Substitutions at a nanobody interface with a DRBM domain-containing protein

The target is a DRBM domain-containing protein from Eubacteriales, and the sequence used may be one domain of it. The binder is a nanobody, and residues are numbered sequentially along each chain as shown.

Target sequence: MEARKAACKLAYEYIEKNHLYLTISDEIEEPSKEMAINQLEMLARRGYFAIPEYKYLKRHNENGNPVWEVHCYINEAPCSFYKIASSKKEAKKAVAYKMLQYVLENWN

Starting nanobody sequence: QVQLVESGGGLVQVGGSLRLSCVVSGSVPIILLMGWYRQAPGKRREMVADIGSDGTKDYAGSVKGRFTISRDNAKKTSYLQMNNVKPEDTGVYYCRLVSKEEYWGQGTQVTVSS

The two are predicted to dock like this:
């Protein structure tokens, strides 16, 4: 028991010290819409990609009411995403979450 | 300088078909979205169709099932195939490009006659 625990701890410390086996999905324990903006920014600060950029466009839905179209793009990503919501903050959270899901699934 | 050049507009009979094209002239750093809007006299400019960089398509309810948006990334071109056109489809159709900036074409007139 104790030898096995010591070996596991040593292996973990070696991997972390040398950055040999960490993947992007290991950095985020609980991806969530509420935290997605911050989680994407943290991944960028850790060097996985450039700081995410957001484009905010005001438009109208079919009923004539104002809505926000918000794009999220990352320089190194082959595609971008957009979401539409009644508030800028909700659209930004939604699109950040979509991008977060994408990078966690597709980034090496 | 970035320009959007629409073509393919004109007169079409009710129930007919028309294909609009929009070519991006010049250099943009990224293409986030290509789309089409339209405006009838005295009305607000309204979305018709959008196509994202991931190929996701979105349509106004009034055109769903009749219009199809597509894009050719190599030619930096979007297409709007308009089938089974109705009098309500009459208006000026504007190409839209979302890059780091938002760009609009000058518009092409579509007139649906009975």
């Amino acid at each position: 028991m104790e030898a096995r625990k010591a070996a596991c701890k040593l292996a973990y410390e070696y991997i972390e010290k040398n950055h040999l086996y960490l993947t992007i999905s290991d950095e985020i324990e609980e991806p969530s819409k509420e935290m997605a903006i911050n989680q994407l920014e943290m991944l960028a600060r850790r060097g996985y990609f450039a700081i995410p950029e957001y484009k905010y466009l005001k438009r109208h839905n079919e009923n004539g009411n104002p809505v926000w179209e918000v794009h999220c793009y990352i320089n190194e990503a082959p595609c971008s995403f957009y979401k539409i919501a009644s508030s800028k903050k909700e659209a930004k959270k939604a699109v950040a979450y979509k991008m977060l899901q994408y990078v966690l699934e597709n980034w090496n | 300088q970035v320009q959007l050049v629409e073509s393919g507009g004109g007169l079409v009979q009710v129930g007919g078909s028309l294909r609009l094209s929009c070519v991006v002239s010049g250099s943009v750093p990224i293409i986030l979205l290509m789309g089409w809007y339209r405006q009838a006299p005295g009305k607000r400019r309204e979305m018709v169709a959008d196509i994202g960089s991931d190929g996701t398509k979105d349509y106004a309810g009034s055109v769903k099932g009749r219009f199809t948006i597509s894009r050719d990334n190599a030619k930096k071109t979007s297409y709007l195939q308009m089938n089974n056109v109705k009098p309500e489809d009459t208006g000026v159709y504007y190409c839209r490009l979302v890059s780091k900036e938002e760009y609009w074409g000058q518009g092409t007139q579509v007139t649906v006659s009975s």

No laboratory measurements were made: the structures and the effects on binding described here are all computational predictions.

The first mutant carried L32Y in CDR1 and V98H in CDR3. It was predicted to weaken binding greatly, and the starting design remained the baseline. Binder Leu32 had rested against target His71 and Tyr73, and binder Val98 against target Leu57 and His71. The mutant gave no dependable modelled arrangement, so its new contacts cannot be read. A likely reason is that bulkier tyrosine and more polar histidine fitted poorly where compact nonpolar side chains had sat.

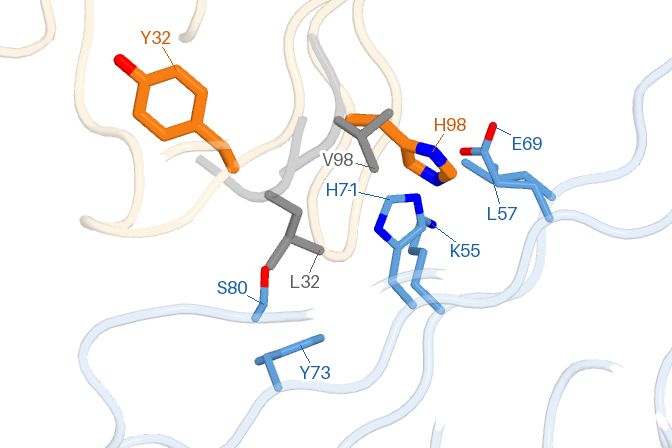
Gray marks the old side chains, orange the new ones from L32Y and V98H, laid onto the earlier pose, and blue the target residues, including Leu57, His71 and Tyr73. Here and below, any dashes link polar atoms that lie close in one sampled model; the text counts only contacts that most of the models share.

The next mutant paired L33V in CDR1 with R96F in CDR3. It ranked far lower than the baseline, which stayed unchanged. Binder Leu33 had touched target His71 and Tyr82, while binder Arg96 formed a salt bridge with target Glu69, despite lying near the like-charged target Arg59. The model of the mutant was too uncertain to show what replaced these contacts. Phenylalanine carries no charge to pair with Glu69, which may have contributed.

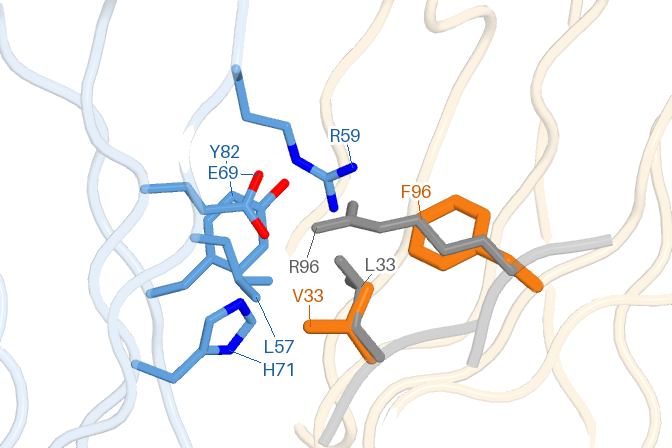
L33V and R96F are shown with target Leu57, Arg59, Glu69, His71 and Tyr82.

I30L in CDR1 and D50F in CDR2 were then combined. This mutant was predicted to weaken binding greatly and was not carried forward. Here the new contacts could be read. Binder Leu30 still met target Tyr73, as Ile30 had. Binder Asp50 had formed a salt bridge with target Arg59, with target Glu69 as a like-charged neighbor; Phe50 instead lay against target Tyr82. Binder Asp58 gained a hydrogen bond to Tyr82 and binder Glu102 a salt bridge with Arg59, while binder Arg44 left target His60. The loss of the acid at position 50 is a plausible cause, seemingly not repaired by Glu102.

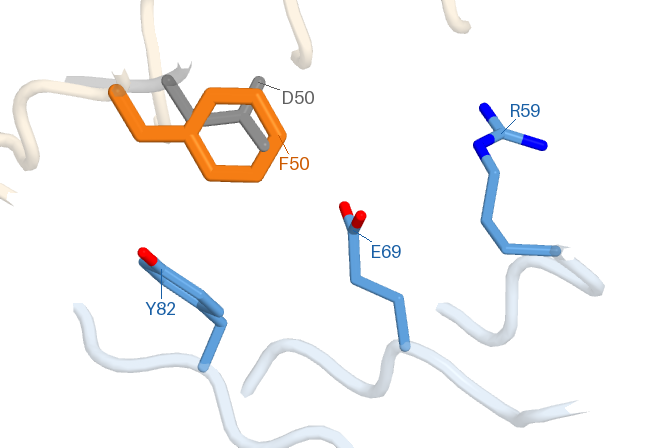
D50F is shown with target Arg59, Glu69 and Tyr82.

A subtler pair followed: L33I in CDR1 and E101Q in CDR3. The mutant nevertheless ranked far lower, leaving the starting design as the baseline. Binder Leu33 had contacted target His71 and Tyr82, and binder Glu101 had only grazed target Lys55. No trustworthy arrangement emerged for the mutant. Isoleucine matches leucine in size and polarity but branches differently; the contacts do not show whether that, or the lost charge at 101, was responsible.

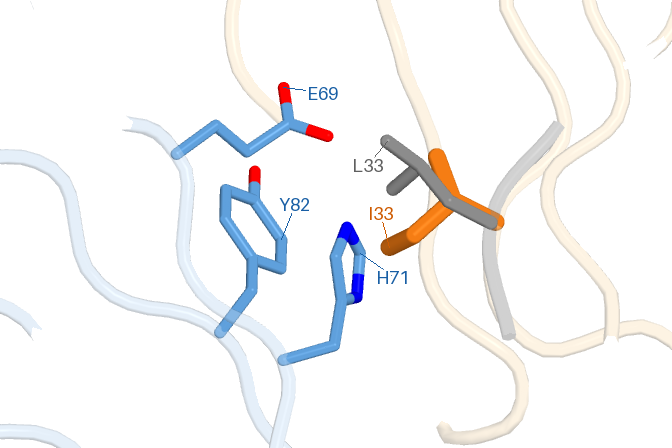
L33I, laid onto the earlier pose, is shown with target Glu69, His71 and Tyr82.

Next, neighboring CDR1 residues changed together, as L32F and L33A. Binding was predicted to weaken greatly, and neither substitution was kept. In the baseline, binder Leu32 met target His71 and Tyr73, and binder Leu33 met His71 and Tyr82. The mutant's placement was unreliable, so its contacts remain unknown. Alanine offers much less nonpolar surface than leucine, a possible reason for the loss, although phenylalanine at 32 may also have contributed.

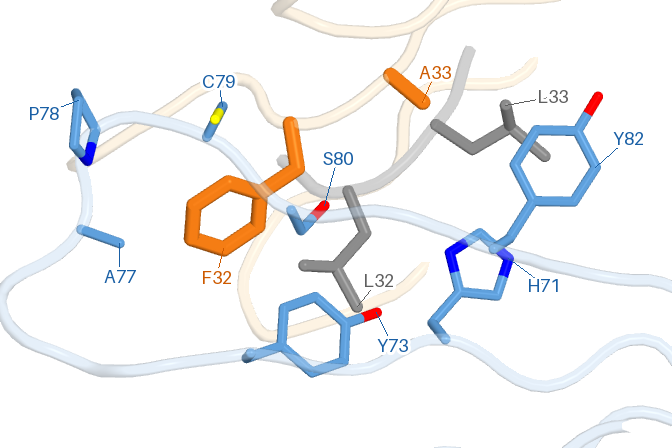
L32F and L33A are shown with target residues including His71, Tyr73, Ser80 and Tyr82.

The following mutant joined D50Q in CDR2 to V98H in CDR3. It ranked far lower, and the baseline did not change. Binder Asp50 had paired with target Arg59, and binder Val98 had lain against target Leu57 and His71. What the new side chains did could not be established from the model. Glutamine is polar but uncharged, so it could not have restored the salt bridge, a likely handicap.

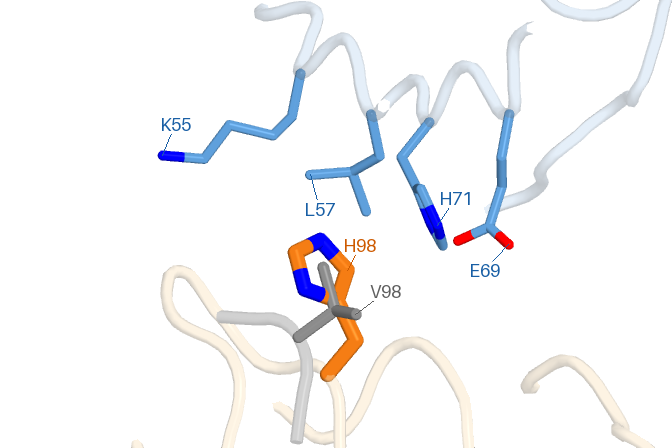
V98H is shown with target Lys55, Leu57, Glu69 and His71.

Three substitutions came next: L33F in CDR1, D54N in CDR2 and R96Y in CDR3. Together they were predicted to weaken binding greatly, and none was carried forward. They replaced a leucine touching target His71 and Tyr82, an aspartate against target Cys79 and Phe81, and an arginine bridged to target Glu69. The mutant had no settled pose from which to read new contacts. Tyrosine's lack of a positive charge opposite Glu69 may explain part of the drop, but the three effects cannot be separated.

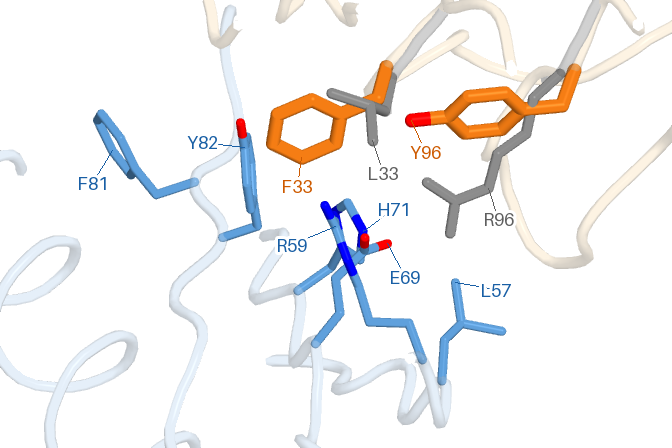
L33F and R96Y, laid onto the earlier pose, are shown with target residues including Leu57, Glu69, His71 and Tyr82.

L32I in CDR1 was then tried with D50G in CDR2. The mutant ranked far lower, so the starting design was retained. Binder Leu32 had sat against target His71 and Tyr73; binder Asp50 had held target Arg59 through opposite charge. The modelled complex was again too uncertain to interpret. Glycine has no side chain with which to reach Arg59, a probable contributor, whereas the part played by the modest change at 32 is unclear.

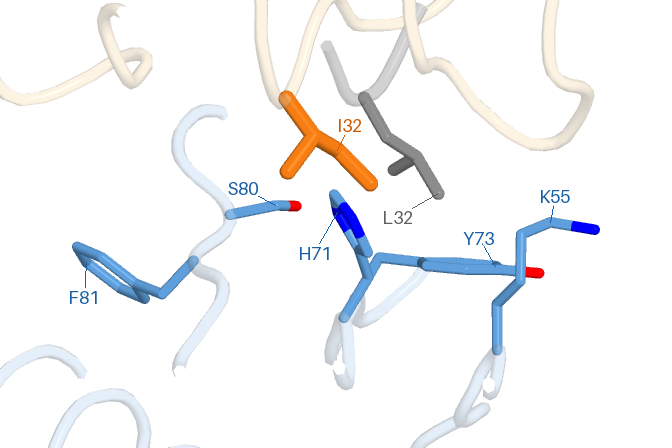
L32I is shown with target Lys55, His71, Tyr73, Ser80 and Phe81.

The next mutant altered CDR2 alone, with D50Y, S53T and D54L. It was predicted to weaken binding greatly and was set aside. Binder Asp50 had bridged to target Arg59, binder Ser53 had hydrogen-bonded to both the side chain and the backbone of target Ser80, and binder Asp54 had touched target Cys79 and Phe81. Their replacements had no reliably modelled contacts. Losing the negative charge opposite Arg59 is the simplest candidate reason.

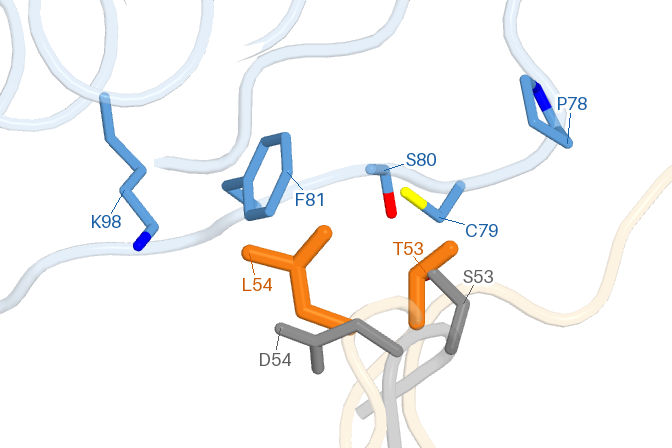
S53T and D54L, laid onto the earlier pose, are shown with target residues including Cys79, Ser80 and Phe81.

D54L returned in CDR2, now with S99D in CDR3. This mutant also ranked far lower, and the baseline stood. Binder Asp54 had lain against target Cys79 and Phe81, while binder Ser99 had made only marginal contact with target Lys55. No confident placement was available for either new side chain. The earlier contacts do not explain the result: leucine might have been expected to suit Phe81, and an added acid to suit Lys55.

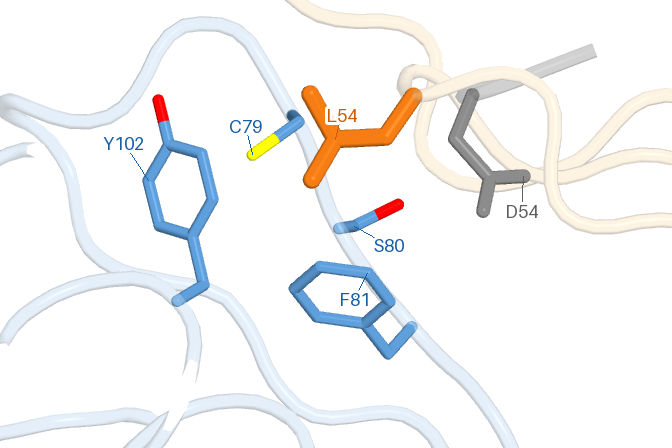
D54L is shown with target Cys79, Ser80, Phe81 and Tyr102.

L32R in CDR1 and D58S in CDR2 formed the next pair. Binding was predicted to weaken greatly, and both substitutions were dropped. Binder Leu32 had rested on target His71 and Tyr73, and binder Asp58 had come only marginally near target Tyr82. The new contacts could not be resolved. Arginine's long, charged side chain was probably a poor replacement for leucine beside the two aromatic residues.

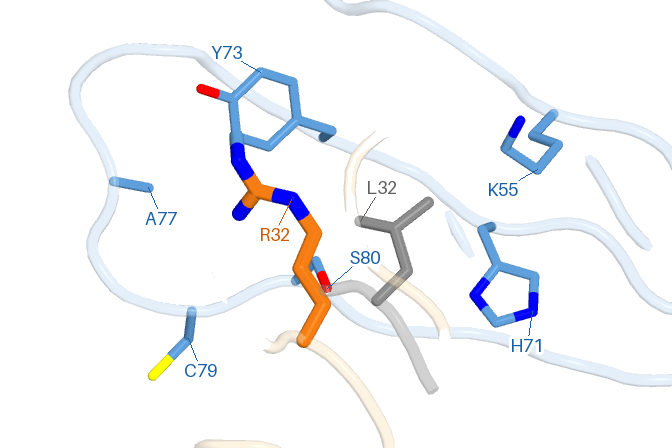
L32R is shown with target residues including Lys55, His71, Tyr73 and Ser80.

Another triple mutant combined D58Y in CDR2 with R96S and E101M in CDR3. It ranked far lower and left the baseline as it was. Of the original residues, binder Arg96 had the strongest recorded role, its salt bridge with target Glu69; binder Asp58 and Glu101 had only slight contacts, with target Tyr82 and Lys55 respectively. The mutant's interface was not reliably modelled. Serine is short and uncharged and could not replace that salt bridge, which may account for some of the loss.

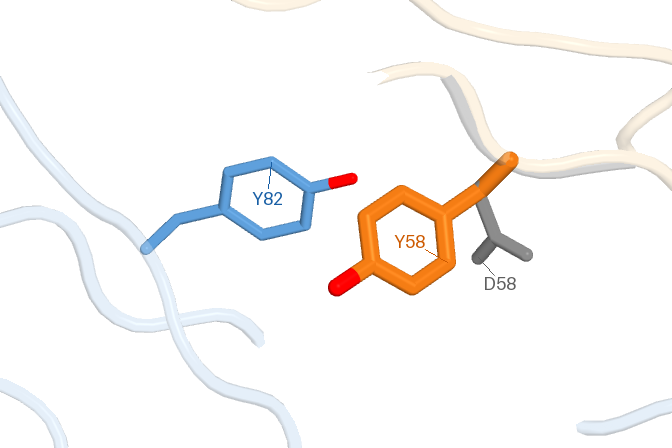
D58Y, laid onto the earlier pose, is shown with target Tyr82.

L32N in CDR1 was next combined with D50E in CDR2. This mutant was predicted to strengthen binding, and both substitutions entered the new baseline. Binder Asn32 kept contact with target His71 and Tyr73 and reached Ser80 and Phe81, hydrogen-bonding to His71, Ser80 and the backbone of Phe81. Binder Glu50 preserved the salt bridge with target Arg59, near like-charged Glu69. Around them, binder Ile30 moved from target Tyr73 to Pro78, the backbone of binder Ser99 bonded to Tyr73, and binder Lys100 bonded to target Asn75. Binder Ser53 lost its bond to the Ser80 side chain, and Asp54 its contact with Cys79. Asparagine's added polar contacts may have helped, but the pair does not isolate its effect from that of glutamate.

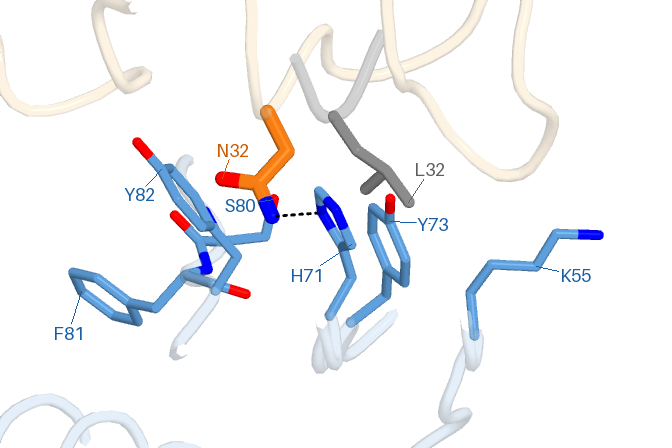
L32N is shown with target residues including His71, Tyr73, Ser80 and Phe81.

From this baseline, N32P in CDR1 was paired with R96F in CDR3. The mutant ranked far lower, so Asn32 and Arg96 stayed. Asn32 had supplied the hydrogen bonds just described, and binder Arg96 still bridged to target Glu69. No dependable new contacts could be assigned. Proline restricts the backbone and may have disturbed the loop, though the loss of arginine could equally matter.

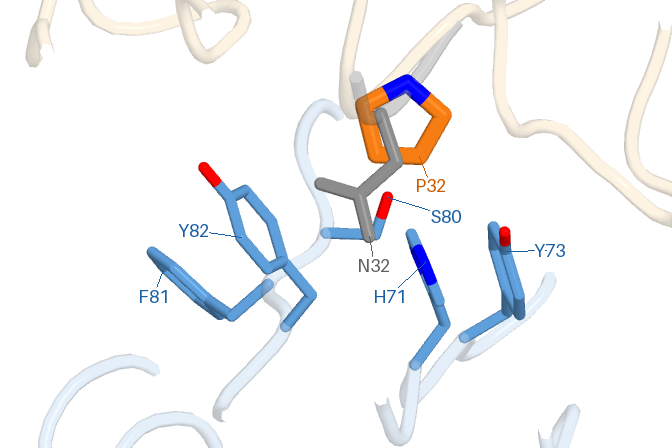
N32P, laid onto the earlier pose, is shown with target residues including His71, Tyr73, Ser80 and Phe81.

D54S in CDR2 and E102Y in CDR3 came next. They were predicted to weaken binding greatly and were not adopted. Binder Asp54 had contacted target Phe81, and binder Glu102 had lain against target Leu57. The resulting arrangement was too doubtful to read. Both substitutions removed a negative charge, yet neither acid had a recorded charged partner, so the contacts leave the result unexplained.

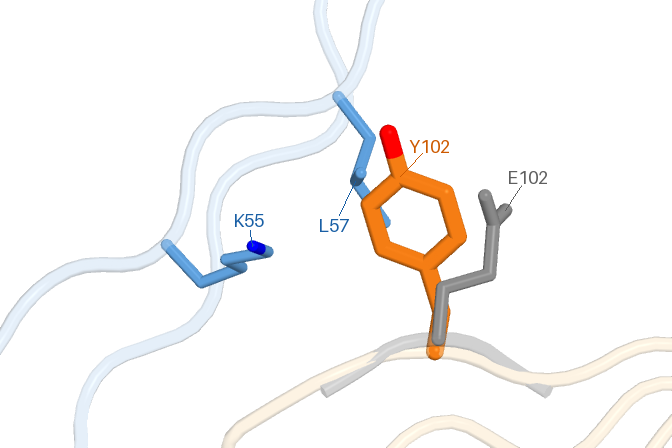
E102Y, laid onto the earlier pose, is shown with target Lys55 and Leu57.

Two conservative changes were then combined, I30L in CDR1 and R96K in CDR3. The mutant still ranked far lower, and the baseline was kept. Binder Ile30 had touched target Pro78 and Cys79, and binder Arg96 had paired with target Glu69. The model gave no firm account of the replacements. Because lysine retains the positive charge, charge alone seems not to have been enough for this pair to succeed.

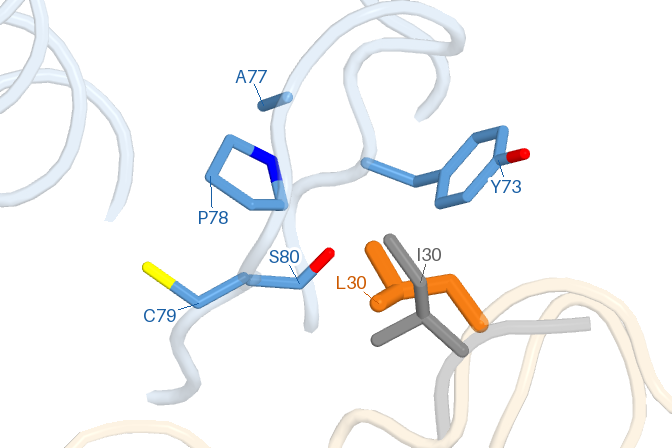
I30L is shown with target residues including Tyr73, Pro78, Cys79 and Ser80.

E50Y in CDR2 was tested alongside E102I in CDR3. Binding was predicted to weaken greatly, and both glutamates were retained in the baseline. Binder Glu50 had bridged to target Arg59, while binder Glu102 had rested against target Leu57. Neither new side chain had a settled modelled position. Tyrosine cannot supply the negative charge that paired with Arg59, the likeliest reason the contacts offer.

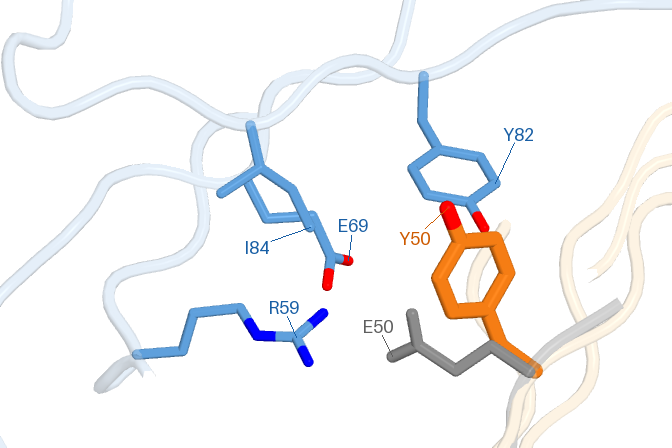
E50Y, laid onto the earlier pose, is shown with target Arg59, Glu69, Tyr82 and Ile84.

The next mutant combined N32L in CDR1 with S53G and D58E in CDR2. It ranked higher than the baseline, and all three substitutions were carried forward. Leucine thus returned at 32, giving up asparagine's hydrogen bonds but keeping contact with target His71 and Tyr73. Binder Gly53 no longer made Ser53's hydrogen bond to the backbone of target Ser80, and binder Glu58 only skimmed target Tyr82. Elsewhere, binder Ile30 returned from Pro78 to Tyr73, Glu50 gained a hydrogen bond to Tyr82, and Asp54 regained Cys79. The bonds from Ser99 to Tyr73 and Lys100 to Asn75 disappeared. The added contact by Glu50 may have helped, but the benefit cannot be assigned to any one substitution.

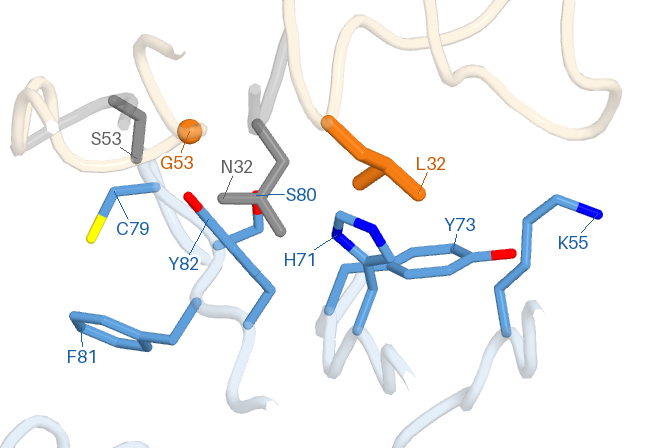
N32L and S53G are shown with target residues including His71, Tyr73, Ser80 and Tyr82.

Finally, T56S and K57L were introduced together in CDR2. The mutant was predicted to strengthen binding, and both became part of the baseline. Neither original residue had a steady target contact; binder Ser56 came only marginally near target Tyr82, and Leu57 of the binder still had no steady contact. Binder Arg44 gained contact with target Gly64, and the backbones of binder Gly53 and target Ser80 became hydrogen-bonded. Those changes accompany the gain, but the direct contacts of Ser56 and Leu57 do not explain it.

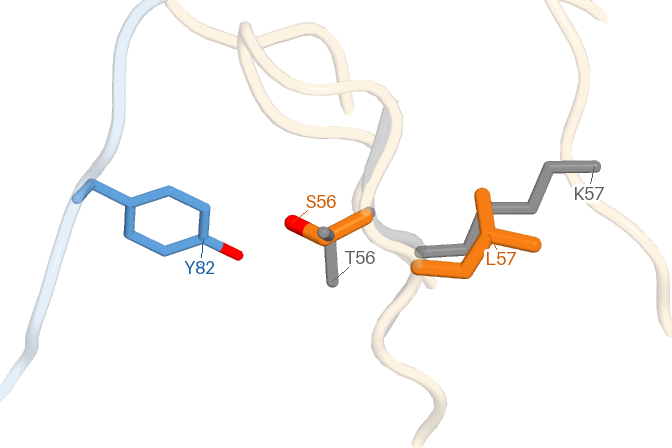
T56S and K57L are shown with target Tyr82.

This last mutant was the best design overall, predicted to bind far more strongly than the start. It differs by D50E, S53G, T56S, K57L and D58E.

Final nanobody sequence: QVQLVESGGGLVQVGGSLRLSCVVSGSVPIILLMGWYRQAPGKRREMVAEIGGDGSLEYAGSVKGRFTISRDNAKKTSYLQMNNVKPEDTGVYYCRLVSKEEYWGQGTQVTVSS

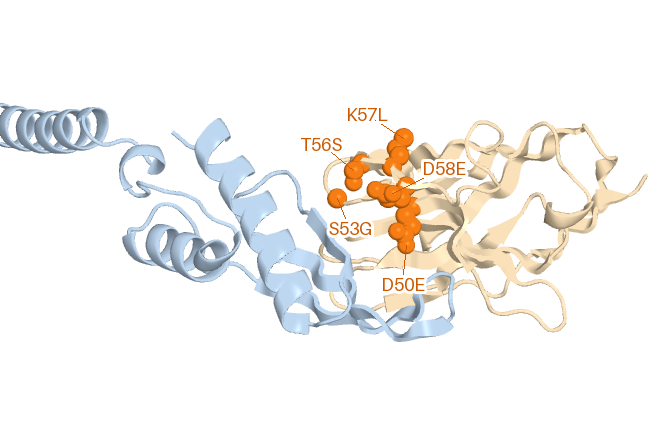
The whole final complex is shown with the target in pale blue, the binder in pale orange, and side chains that differ from the start as orange spheres.

The predictions favor a binder that meets this target with a nonpolar patch flanked by well-placed charges. In CDR1, Ile30, Leu32 and Leu33 cover target His71, Tyr73 and Tyr82, and in CDR3 Val98 covers Leu57 and His71. Leucine and asparagine both appeared at 32 in improved designs, but tyrosine, phenylalanine, isoleucine, arginine and proline appeared only in mutants that ranked far lower. At 33, every replacement tried, whether smaller, larger or similar in size, accompanied a large predicted loss.

Position 50 calls for an acid facing target Arg59. Glutamate was present in every improved design, while uncharged replacements always accompanied large losses. Position 96 favors arginine opposite target Glu69; even lysine failed in its one combination. Asp54 and Glu102 are also best kept, although their contacts do not fully show why. Glycine at 53 is compatible with a backbone hydrogen bond to target Ser80, and Lys100 adds a salt bridge with target Glu53 in the final model. The changes at 56, 57 and 58 are worth retaining as a group, without a firm contact-based reason. Every mutant changed at least two residues, so these are preferences to test singly, not proven rules.